The surface this nanobody covers is a patchwork of strands, loops and bits of helix, where exposed leucines and valines lie among charged and polar side chains. It belongs to a TonB C-terminal domain-containing protein from Alteromonas. Every structure and every change in binding described here is computed, and none is measured.

The target sequence is: MKYAFLASVFTLLSFNVHAVDVFGAVEITHLSPEKAERIWEREKQVMPRSPKAMAMKSVRGCSVFKFDVTEEGKVKNLELVSSLPEAKHFKPVKKLIKGWDWKVIEGKAKANEQKLVRLDFCMNRESSESVEAQCKAQTQLACE

The starting nanobody is: EVQLVESGGGLVQAGGSLRLSCVASGIILKNAALAWYRQPPGNERDWVATIYRSVTLYADSVKGRFTVSRDNAKNTLYLQMNSLEPEDTATYYCWDNRNNIWGQGTLVTVSS

Residues are numbered straight along each chain, with no antibody scheme. Substitutions are always in the nanobody, and the residues they touch are the target's. Each variant is built on, and compared with, the working design, meaning the best one so far.

We begin in CDR2, with Thr50 to Ser and Tyr52 to Val. Thr50 hydrogen-bonds to the target's Ser32, while Tyr52 lies against Leu31, Val64 and Leu116. In this variant, the predicted bond with the target is far weaker than in the working design. No reliable pose emerges, though shrinking both side chains plausibly leaves the hydrophobic patch poorly covered.

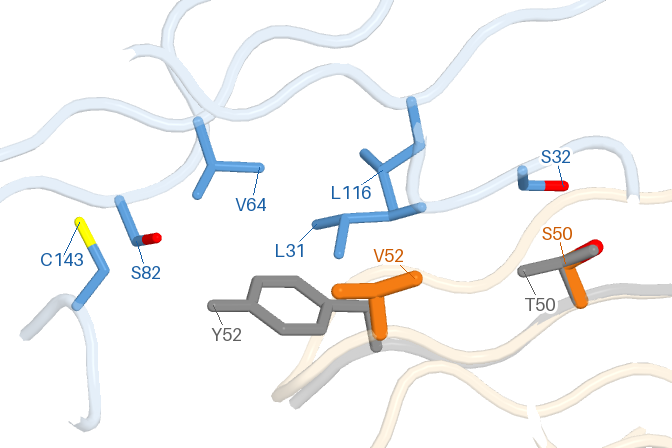
Tyr52 to Val and Thr50 to Ser, laid onto the earlier pose near Leu31, Ser32, Val64 and Leu116, with old side chains gray, new ones orange and target residues blue. Only one of the repeated predictions is pictured each time, with dashes for its possible hydrogen bonds; the text follows the consensus of the predictions, so the two can differ.

Next come Tyr52 to Leu, Arg53 to Phe and Asn97 to Ser. Arg53 forms a salt bridge with the target's Glu144, and Asn97, in CDR3, touches Leu31 and hydrogen-bonds to the His30 backbone. Placed in the working design, the three shift predicted binding sharply for the worse. Leu52 keeps Val64 and Leu116 but misses Leu31, Phe53 meets Ser82 and Glu144 with no charge to offer, and Ser97 only grazes Leu31. The lost polar bonds probably contribute.

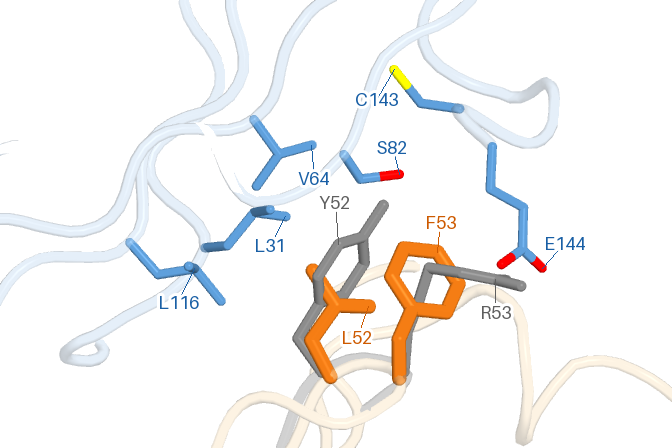
Tyr52 to Leu and Arg53 to Phe, with the target's Leu31, Val64, Ser82, Leu116 and Glu144.

Tyr52 to Asn and Arg53 to Ile revisit those CDR2 sites, joined by Leu57 to Val, where the leucine rests on the target's Lys66 and Gln114. The variant's engagement with the target likely fades a great deal. It has no trustworthy pose, but giving up an aromatic ring, a charge and some reach together could account for that.

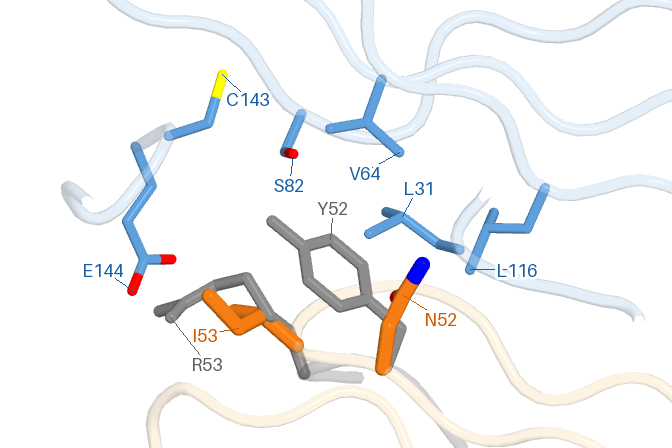
Tyr52 to Asn and Arg53 to Ile, laid onto the earlier pose beside Leu31, Val64, Leu116 and Glu144.

Another variant combines Ala33 to Tyr, Trp95 to Tyr and Asn97 to Met. Ala33, in CDR1, shares the target's Leu31 with Asn97, and Trp95 leans on Glu34. The modelled bond is much weaker than the working design's. The placement is uncertain, so crowding around Leu31 by two larger side chains is only a guess.

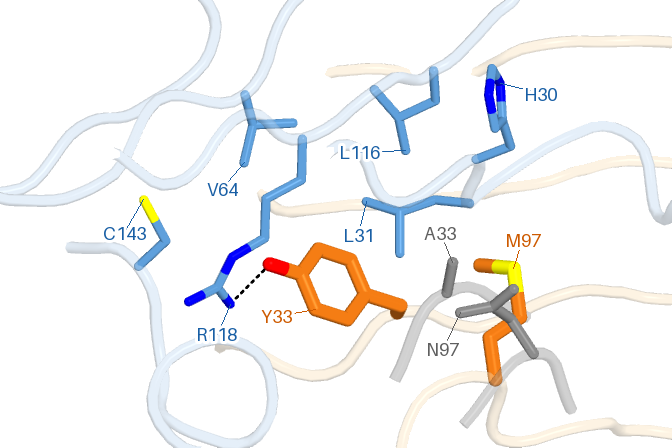
Ala33 to Tyr and Asn97 to Met, around the target's His30, Leu31, Val64 and Leu116.

Asn97 to Leu and Arg98 to Val replace two CDR3 residues that hydrogen-bond to the target's backbone, at His30 and Gln140 respectively. The pair moves predicted binding strongly in the unfavorable direction. Again no pose is dependable, but hydrocarbon side chains cannot hydrogen-bond, which may be the trouble.

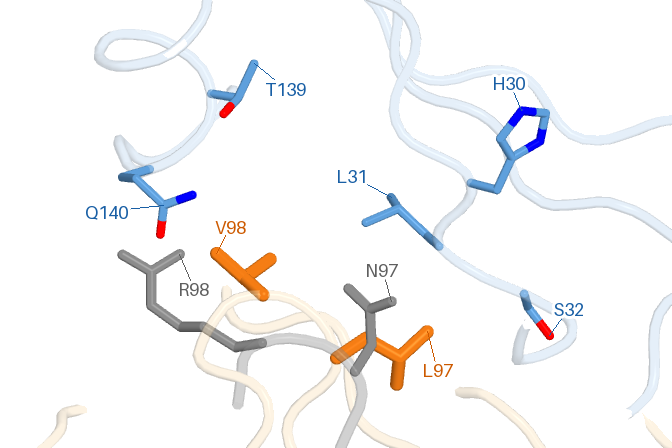
Asn97 to Leu and Arg98 to Val, near the target's His30, Leu31 and Gln140.

Back in CDR2, we have Val55 to Thr and Tyr58 to Thr. Val55 touches the target's Val81, and Tyr58 hydrogen-bonds through its own backbone to Gln114. Engagement likely intensifies considerably, and this becomes the working design. Thr55 reaches Lys66 as well as Val81, and Thr58 keeps the backbone bond, which needs no ring. Leu57 now also meets Leu116, and framework Arg45 pairs with Glu34. The threonines may seat CDR2 more closely, though their effects cannot be separated.

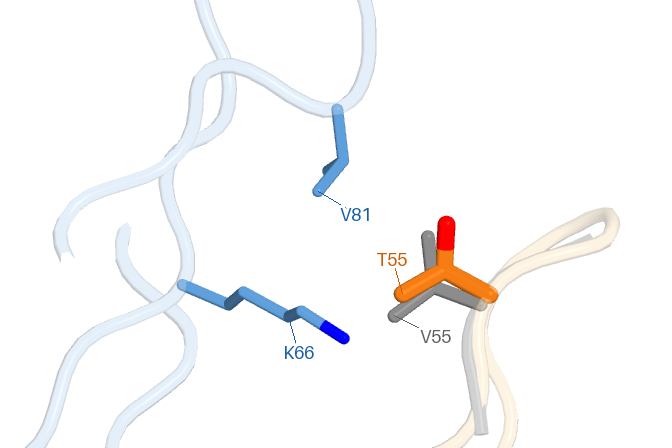
Val55 to Thr, with the target's Lys66 and Val81.

Lys30 to Gly, Thr58 to Tyr and Asn100 to Arg follow. Lys30 has no lasting contact, Thr58 bonds to the target's Gln114, and Asn100 just brushes Glu34. In this variant, the computed bond is weaker than in the working design. Tyr58 retains the backbone bond, and neither Gly30 nor Arg100 settles on the target. Arg53 picks up Ser82, but Thr55 loses Lys66, perhaps because the ring disturbs CDR2.

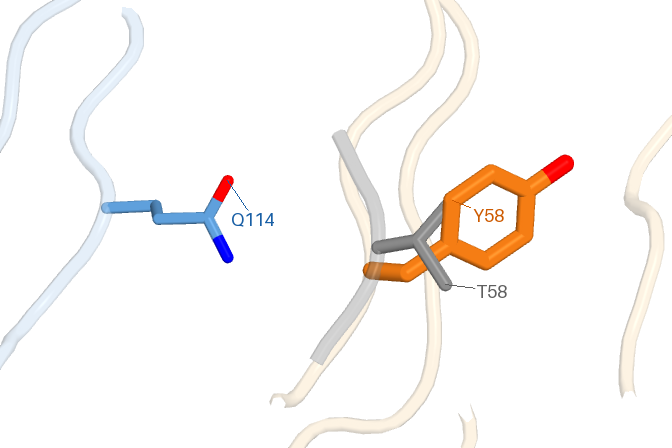
Thr58 to Tyr, beside the target's Gln114.

The next set is Asn31 to Ser, Arg53 to Tyr and Leu57 to Ser. Asn31 touches the target's Ala142, Arg53 pairs with Glu144, and Leu57 by now spans Lys66, Gln114, Lys115 and Leu116. Together they shift predicted binding steeply downward. Ser31 loses contact, Ser57 hardly reaches Lys66 and Gln114, and the Arg45 salt bridge to Glu34 goes. Tyr53 finds a hydrogen bond to the Cys143 backbone, apparently too little to offset the lost charge pairs and packing.

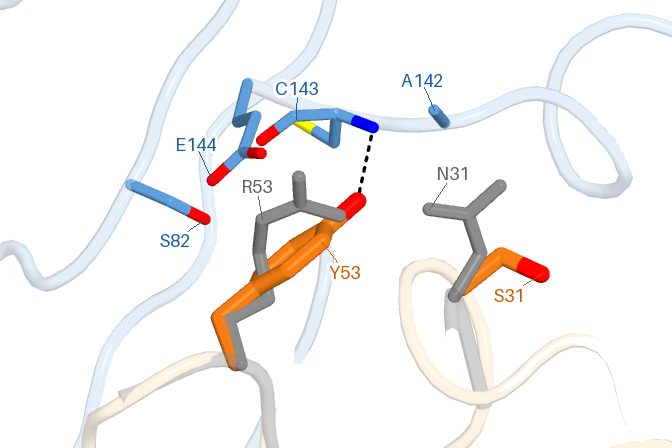
Arg53 to Tyr and Asn31 to Ser, among the target's Ser82, Ala142, Cys143 and Glu144.

Thr58 to Tyr and Asn100 to Arg, at the residues facing the target's Gln114 and Glu34, are then tried with Lys30 left alone. Engagement likely fades. Tyr58 scarcely touches Gln114, Arg100 has no stable partner, and Leu57 slips off Leu116. So the earlier decline did not require Gly30, and a less snug CDR2 is again a reasonable suspect.

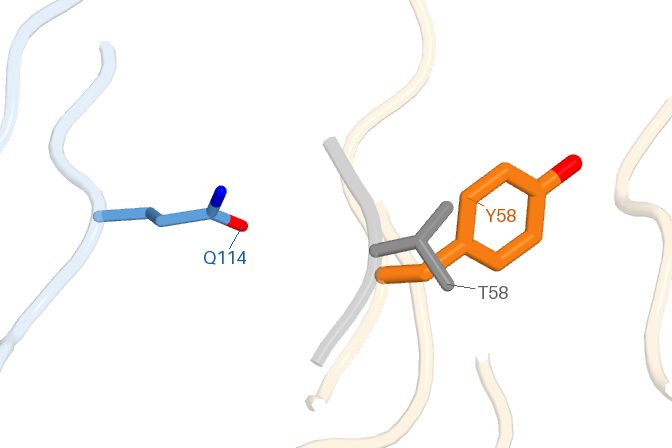
Thr58 to Tyr in this variant, with the target's Gln114.

Thr55 to Ile alters a contact with the target's Lys66 and Val81, and Trp95 to Gln one with Glu34. The predicted bond is about as strong as in the working design, which stays in place. Ile55 trades Lys66 for Val64 and Leu116 while keeping Val81, and Gln95 still meets Glu34. Tyr52 gains a hydrogen bond to Arg118 as Arg45 loses Glu34, so gains and losses may simply cancel.

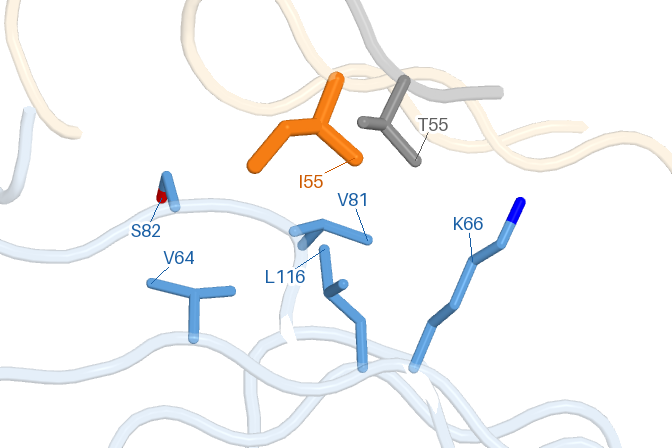
Thr55 to Ile, with the target's Val64, Lys66, Val81 and Leu116.

Now take Tyr52 to Gln, Trp95 to Met and Arg98 to Asn. The original residues contact the target's hydrophobic patch, Glu34 and the Gln140 backbone, respectively. These substitutions shift modelled binding unfavorably. The nanobody docks differently, with Gln52 at Leu141 and Ala142, Met95 at Arg60, and Asn98 at Leu84 and Pro85. The replaced side chains probably helped fix its orientation.

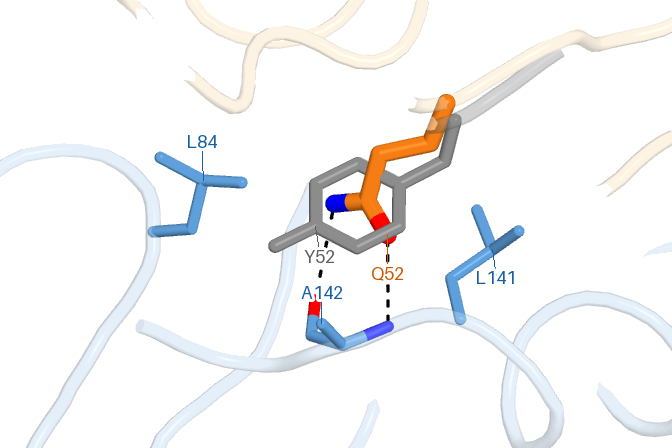
Tyr52 to Gln near the target's Leu84, Leu141 and Ala142, with the old binder laid onto the new pose.

Ala33 to Val, Ser54 to Gly and Asn100 to Arg span all three CDRs. Ala33 touches the target's Leu31, Ser54 has no regular partner, and Asn100 skims Glu34. Engagement likely intensifies, and all three carry forward into the working design. Val33 reaches both Leu31 and Leu116, Gly54 stays clear of the target, and this time Arg100 forms a salt bridge with Glu34, which Arg45 gives up. Trp47 moves from Gln114 to Ser32 and Pro33, and Tyr52 exchanges Leu31 for Ser82. A better-filled hydrophobic patch may help, and Arg100's role seems to depend on the accompanying substitutions.

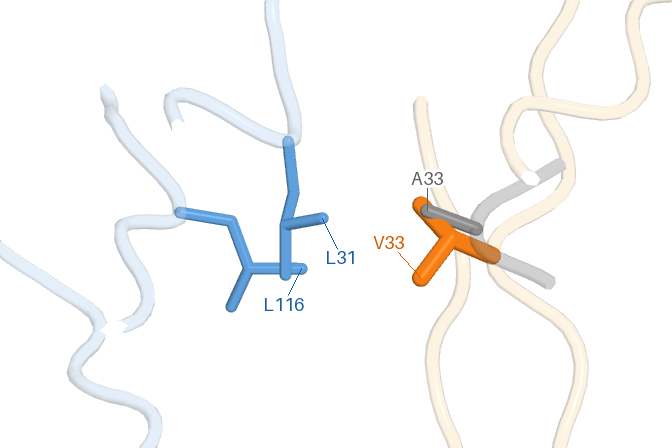
Ala33 to Val, with the target's Leu31 and Leu116.

Leu57 to Ile reshapes the side chain lying across the target's Lys66 and Gln114 through Leu116, while Arg100 to Asn replaces a partner of Glu34. The predicted bond is far weaker than in the working design. Ile57 keeps only Lys66 and Gln114, and Asn100 barely reaches Glu34. Val33 also loses Leu116, and Trp47 returns to Gln114. Isoleucine's earlier branch may fit poorly, but the missing salt bridge could matter too.

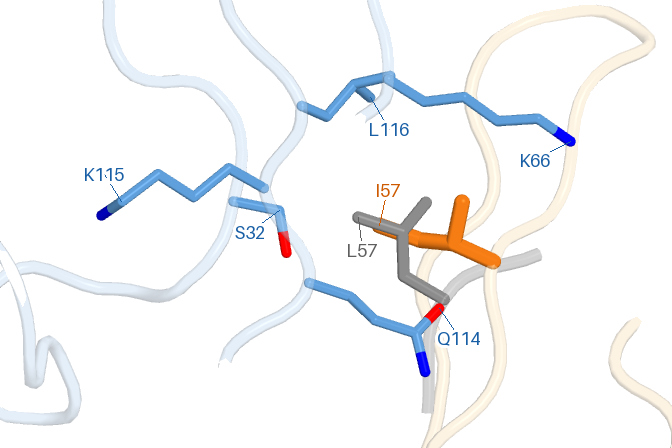
Leu57 to Ile, with the target's Lys66, Gln114, Lys115 and Leu116.

Asn31 to Tyr changes a residue that now hydrogen-bonds to the target's Glu144, and Leu57 to Arg changes the one spanning Lys66 and Lys115. The pair shifts predicted binding heavily for the worse. No convincing pose results, though a positive charge near two lysines could be unwelcome.

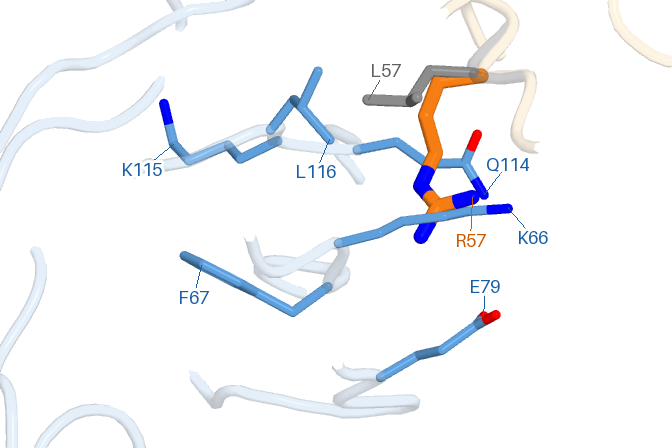
Leu57 to Arg, laid onto the earlier pose near Lys66, Glu79, Gln114, Lys115 and Leu116.

Asn31 to Ser and Leu57 to Tyr act on those same contacts, along with Arg100 to Lys opposite the target's Glu34. Engagement likely falls off steeply. Without a reliable pose the cause stays open, although tyrosine may be too bulky for the space leucine fills.

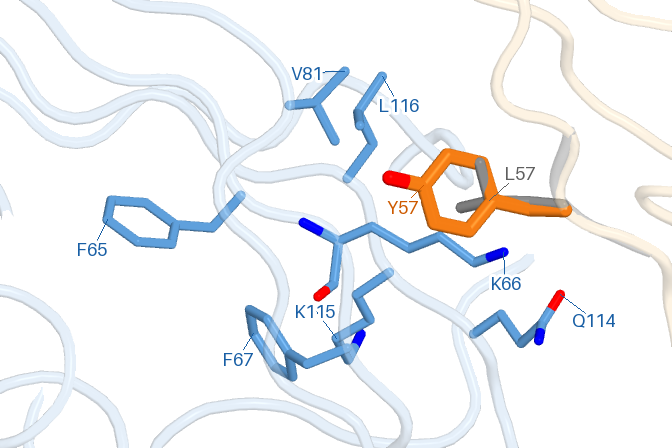
Leu57 to Tyr, laid onto the earlier pose among Lys66, Val81, Gln114, Lys115 and Leu116.

The best design overall therefore carries Ala33 to Val, Ser54 to Gly, Val55 to Thr, Tyr58 to Thr and Asn100 to Arg. It is predicted to bind far better than the start, with a confidently modelled interface.

Its sequence is: EVQLVESGGGLVQAGGSLRLSCVASGIILKNAVLAWYRQPPGNERDWVATIYRGTTLTADSVKGRFTVSRDNAKNTLYLQMNSLEPEDTATYYCWDNRNRIWGQGTLVTVSS

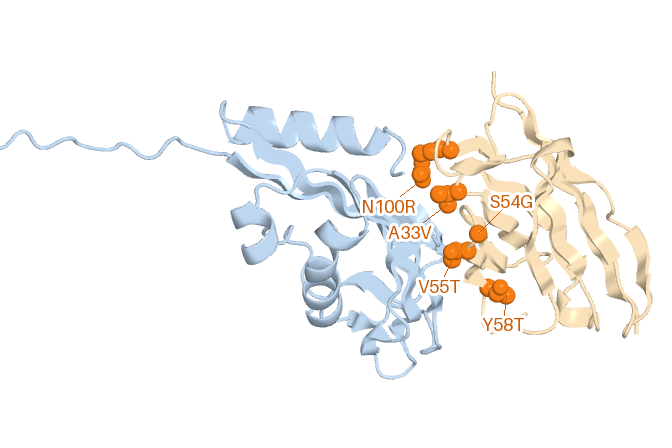
The whole final complex, with the target pale blue, the binder pale orange and side chains that differ from the start as orange spheres.

What does this target want? Substitutions came in groups, so each preference is an inference. At the hydrophobic patch around the target's Leu31, Val64, Val81 and Leu116, the predictions favor a binder with a modest valine at 33, an aromatic tyrosine at 52 and leucine at 57. Every variant replacing Tyr52 or Leu57 is predicted to bind worse. Threonine suits 55 and 58, with isoleucine apparently tolerated at 55.

Around that patch, the predictions favor charged and polar partners: the binder's Arg53 and Asn31 for Glu144, Arg100 for Glu34, Thr50 for Ser32, and Asn97 and Arg98 for the target's backbone. They argue against neutralizing Arg53, making 97 and 98 hydrophobic, putting large rings at 33 or 58, or changing the size or shape of Leu57.